The target was an archaeal DIX domain-containing protein with the sequence: MIEEINFKLEQLGEYVSTLREYQPCDIEDIKNNRTLRGAVERYMEISLACMIDICEMIISSEKLRRPDTYREVILILGKHDILPQEFAKKLAPAAGLRNVLVHMYADIDLEKLYSHLQNDIDDLELFAEYVAKYLVSKYE

The starting binder was a 116-residue nanobody (VHH): EVQLVESGGGLVQAGGSLGLSCSASGLEEVPFRMGWYRQAPGKQREFVARILLTGRAKYADTVKGRFTISRDNAKNTVYLQMNSLKPEDTAVYYCSSSEPFGGPYWGQGTLVTVSS

Backbone model:
């Protein structure tokens, strides 16, 4: 269980590292380069999915109440002090972005995608950091 | 209506110090992230520093050790203490406030000029 969660944390770190390699682009690069745009969209999607998977693994391992929604999956970790409560509350809406990316084909708001790439991937690293700290404290 | 208002900009000699502040109004909750960006004439806006609700701070490499960001959550105010200022620090400094995966709010900017 802890080995599986650590593997997912490593995957998330690699996805975020890849997204950082795309940060030097500008909004026109996103608009005009389908390969770049597709990569940013895909890595954002799988990063958010990986975050949700990690939350679900922790919930199962700790035998916590099963959530009805992905938003609630994130909130539960805050309620149990696995994440700081205010961070979990602020992060929970990210589940909506994952749903848009999964179902979107032609409707993505490229200005918002660019903004997420530039400004929000640090929050995924922060999530991973809190989970890693939790695991260390639990199993030492 | 969210409004961010910067203050404290001005003219300062190289090696000097200057403190900026930014007050946020119209917010329903304390912002998760508050920060400072700057834009020199003819250049793109660049990150300077940000501070999370928890007090955790991050700095651009160009300002580490010289600038200190802090916040007062009761006042929804963020501060930037700038020490050992260089002419390269001359820019319009913009306050920002944001949530994870939410668009940022921006202030109007305050000019800092560092003379040699």

The site was mostly helical. It combined hydrophobic target residues (M44, L48, F87, L91, A94, L124, L126) with an acidic stretch (D120, D122, D123, E125, E129), the basic K90, and polar groups on N119 and Y130. Numbering is sequential along each chain and follows no antibody scheme. All structures and changes in binding were computed, and none was measured. Each candidate was made from the best design so far, called the baseline, and compared with it.

The first candidate carried V30P in CDR1. The starting nanobody could not be placed reliably on the target, so V30 had no assignable contacts. Predicted binding was essentially unchanged, and the starting design remained the baseline. The mutant's placement was just as uncertain, leaving no interface to interpret.

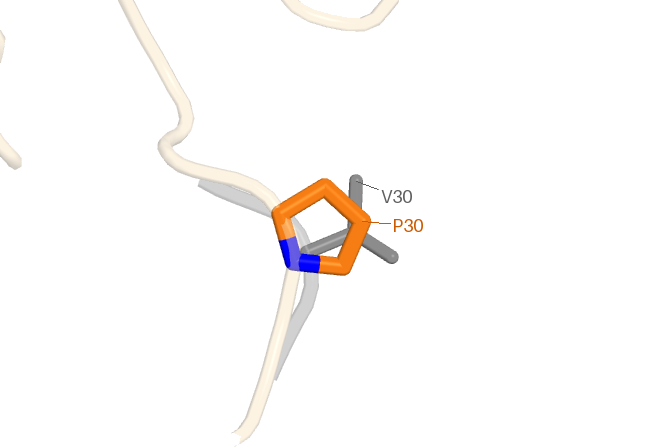
Binder mutation V30P, with the old side chain in gray and the new one in orange; target residues, blue in the close-ups, are too distant to appear here. These views use one predicted model apiece and draw its polar contacts as dashes; the text follows the consensus of the predictions, so the two can differ.

R33K exchanged one basic CDR1 residue for another, again with no dependable contacts for the original. Predicted binding was improved, and this candidate became the baseline. The nanobody now adopted a defined pose, in which K33 formed salt bridges with target D120 and D123, lay against D123, and donated a hydrogen bond to the backbone of target N119. Because the charge was conserved, the compact ammonium group of lysine probably fitted among these acceptors better than the broad guanidinium of arginine.

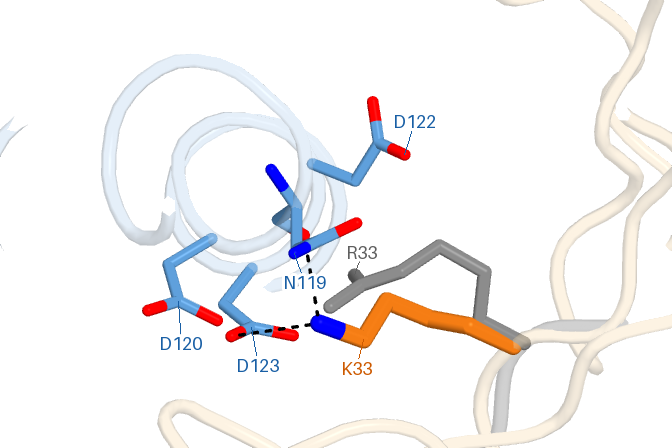
R33K with target N119, D120, D122 and D123, the old binder superimposed on the new pose.

P100Y altered a CDR3 proline that rested against target F87, K90, L91 and D123. Predicted affinity decreased sharply, and the mutation was discarded. No reliable pose was obtained for the mutant. A tyrosine ring may have been too large for the space between the loop and the target helices.

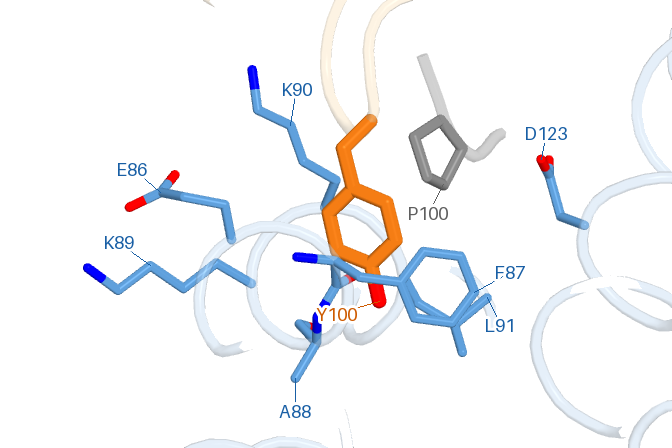
P100Y overlaid on the earlier design's pose, with target E86, F87, A88, K89, K90, L91 and D123.

The neighboring mutation F101S removed a ring that contacted target L48, L91, A94, L97, D120, D123 and L124, at a position whose backbone hydrogen-bonded to D123. This candidate was predicted to bind far worse and was not kept. Its position on the target became uncertain, plausibly because a small polar serine left a largely hydrophobic pocket unfilled.

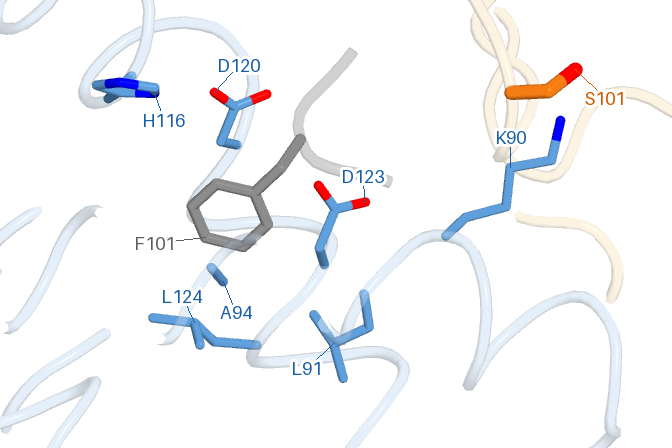
F101S overlaid on the earlier design's pose, with target K90, L91, A94, H116, D120, D123 and L124.

In CDR2, R56W replaced an arginine that lay along target E125 and E129 and formed a salt bridge with the latter. The mutation was predicted to be very harmful, so R56 stayed. The mutant had no trustworthy placement. Tryptophan likely suited these glutamates poorly, as it offered a bulky neutral ring in place of a flexible counter-charge.

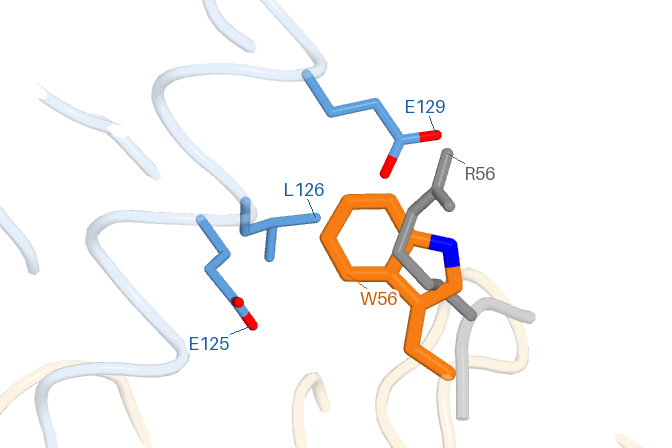
R56W beside target E125, L126 and E129.

V30P was then tried on the baseline containing K33, where V30 made no consistent contact with the target. Predicted affinity increased greatly, and the mutation was carried forward. The backbone of P30 hydrogen-bonded to target K90. Binder E29 gained a salt bridge with target K89, binder K58 gained one with target D122, and binder F32 shifted from target E86 to K90. Binder R50 lost its packing against target D122 but also moved away from the like-charged target R20. Proline restricts the backbone and may have held CDR1 in a favorable shape. Since the same mutation had made no difference earlier, its benefit appeared to depend on K33.

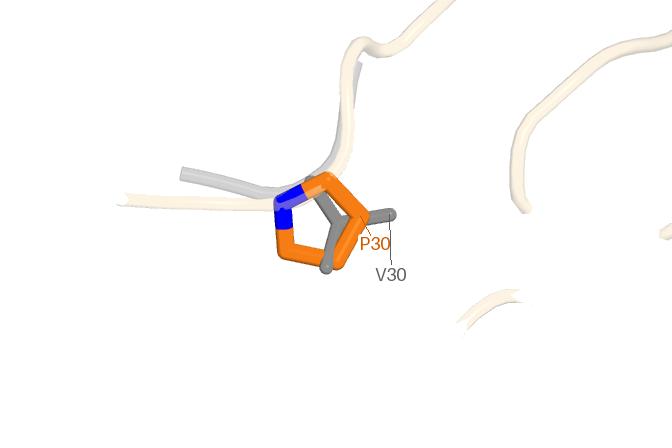
V30P with the old binder superimposed on the new pose and no target residue near enough to draw.

P104T changed a CDR3 proline that only grazed target S115 and N119. The substitution was predicted to be harmless but brought no clear gain, and the baseline was retained. Threonine made the same marginal contacts, consistent with a peripheral position that did not strictly need proline.

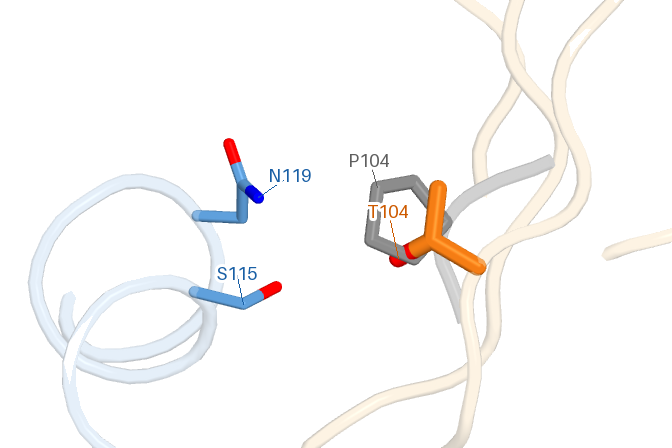
P104T near target S115 and N119.

F32I replaced a CDR1 ring that sat against target F87, K90 and L126. Predicted binding was strongly reduced, and F32 was kept. The mutant could not be positioned with confidence. Isoleucine is also hydrophobic, so the loss suggested that this surface needed the reach or flat aromatic face of phenylalanine.

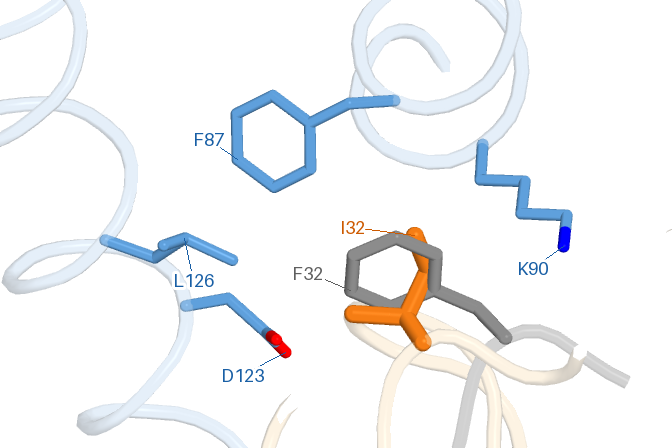
F32I among target F87, K90, D123 and L126.

P104E placed a negative charge where proline lightly brushed target S115 and N119. A large decrease in predicted affinity followed, and the candidate was dropped. E104 did form a hydrogen bond with target N119, but CDR1 lost both the P30 bond to target K90 and the E29 salt bridge with target K89. Binder E29 and F32 settled against target E86, although the close approach of like charges between E29 and E86 was relieved, and binder R50 again neared target R20. Given that threonine was tolerated, the added charge near the acidic stretch may have shifted the whole pose.

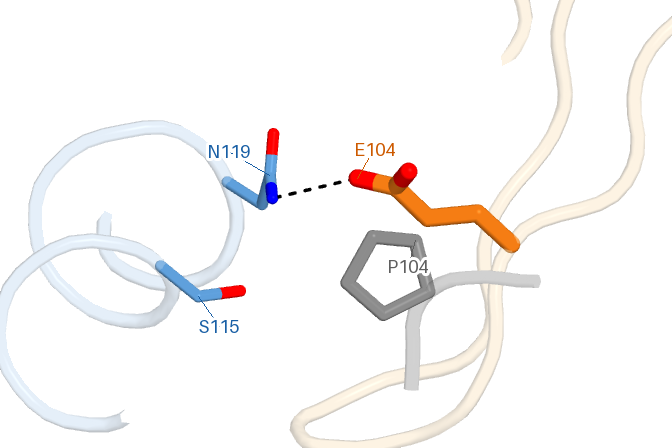
P104E near target S115 and N119.

L52F enlarged a CDR2 leucine that scarcely reached target L126. The candidate was predicted to bind far better and became the baseline. F52 packed against target D122, D123 and L126. Other contacts appeared between binder F32 and target D123, binder L53 and target K90, and binder T54 and target P84. Binder F32 gave up target L126, the E29 salt bridge with target K89 was lost, and binder K58 moved clear of target R20. The larger ring probably filled a gap over the helix and seated CDR2 more closely.

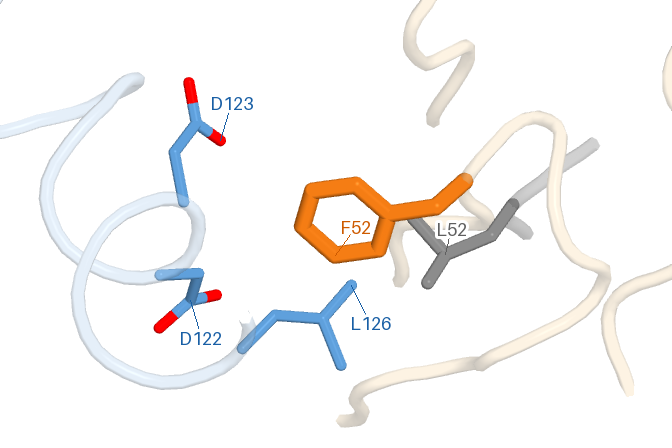
L52F with target D122, D123 and L126.

F101E introduced a carboxylate where the phenylalanine now touched target M44, L48, A94, L97, H116, D120 and L124, with a backbone hydrogen bond to D120. Predicted binding was greatly reduced, leaving the baseline as it was. No dependable pose remained. Burying a charge among nonpolar side chains and beside target aspartates was likely costly.

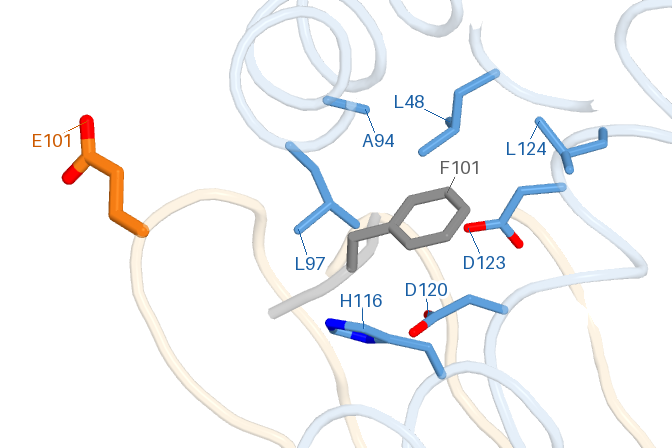
F101E overlaid on the earlier design's pose, with target L48, A94, L97, H116, D120, D123 and L124.

T54I altered a CDR2 threonine that contacted target P84, F87 and Y130 and hydrogen-bonded to Y130. It was predicted to be strongly harmful and was not adopted. I54 touched target L126 and Y130 without the hydrogen bond. Binder F52 lost target D122 and D123, binder F32 slipped from target D123 to L126, and binder K58 moved against target D122 and close to R20. Exchanging the hydroxyl for extra bulk apparently disturbed the packing of the neighboring rings.

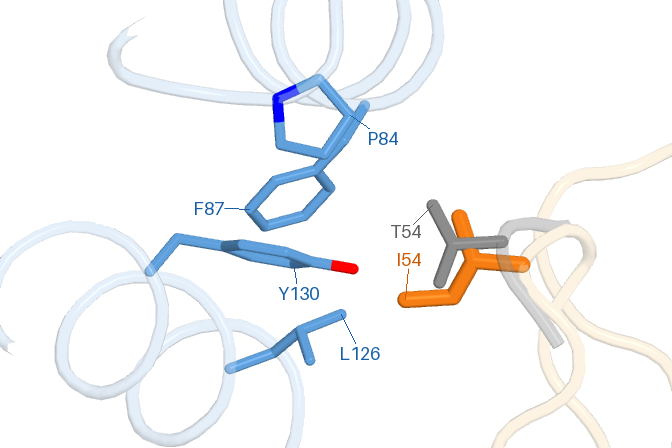
T54I with target P84, F87, L126 and Y130.

P100S put a small polar residue in place of the proline, which in this baseline lay against target K90 and L91. Predicted affinity increased, and the mutation was kept. S100 retained the L91 contact and formed a hydrogen bond with target D123. The backbone of binder F101 gained a hydrogen bond to target H116, while binder K33 stopped packing against D123 but kept its salt bridge. Unlike tyrosine, serine was presumably small enough to fit while offering the aspartate a hydroxyl.

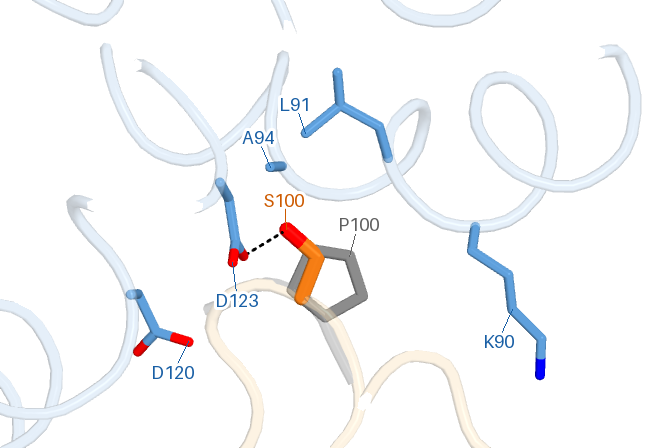
P100S with target K90, L91, A94, D120 and D123.

F101L substituted a smaller hydrophobic residue for the ring lodged among target M44, L48, A94, H116, D120 and L124, whose backbone bonded to H116 and D120. The candidate was predicted to bind much worse and was set aside. It lacked a reliable pose, suggesting that hydrophobicity alone could not replace the size and shape of phenylalanine.

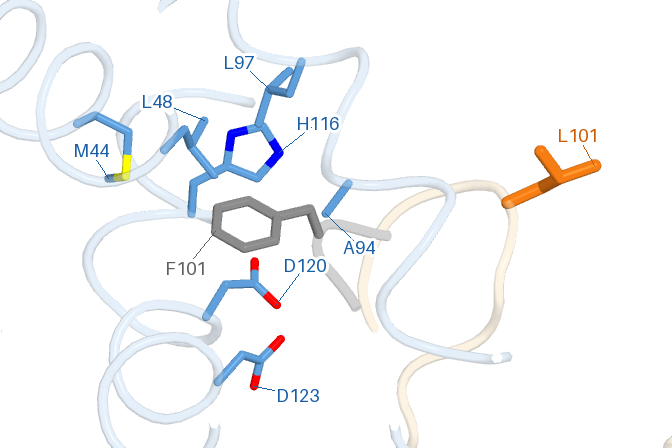
F101L overlaid on the earlier design's pose, with target M44, L48, A94, L97, H116, D120 and D123.

F101T exchanged the same ring, with the same contacts, for a short branched side chain. Predicted affinity decreased steeply, and F101 was retained. The placement was again uncertain, and threonine probably left most of the pocket empty, as serine may have done.

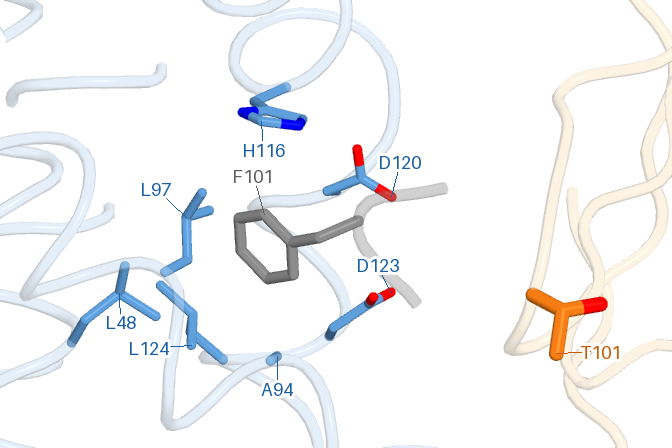
F101T overlaid on the earlier design's pose, with target L48, A94, L97, H116, D120, D123 and L124.

The best design combined V30P, R33K, L52F and P100S. It had a confidently modelled interface and was predicted to bind far better than the starting nanobody.

Its sequence was: EVQLVESGGGLVQAGGSLGLSCSASGLEEPPFKMGWYRQAPGKQREFVARIFLTGRAKYADTVKGRFTISRDNAKNTVYLQMNSLKPEDTAVYYCSSSESFGGPYWGQGTLVTVSS

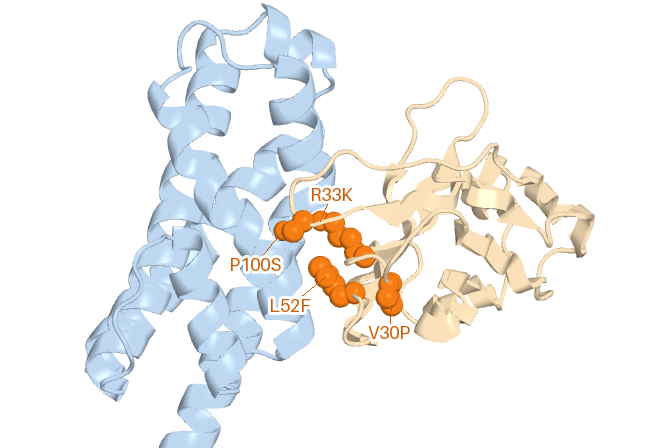
The final complex, with the target in pale blue, the binder in pale orange and the side chains that differ from the start as orange spheres.

Overall, the predictions favored phenylalanine at binder position 101 in the pocket around target M44, L48, A94 and L124, at 32 against target F87 and K90, and at 52 over target D122, D123 and L126. The acidic stretch was best met by positive charge, with binder K33 at target D120 and D123 and binder R56 at target E129. Small hydroxyl-bearing side chains were favored at binder positions 54 and 100, bonding to target Y130 and D123 respectively, and proline was favored at 30 once K33 was present. The predictions disfavored non-aromatic replacements at 32 or 101, even hydrophobic ones, as well as bulky rings at 56 or 100, isoleucine at 54, and a negative charge at 101 or 104.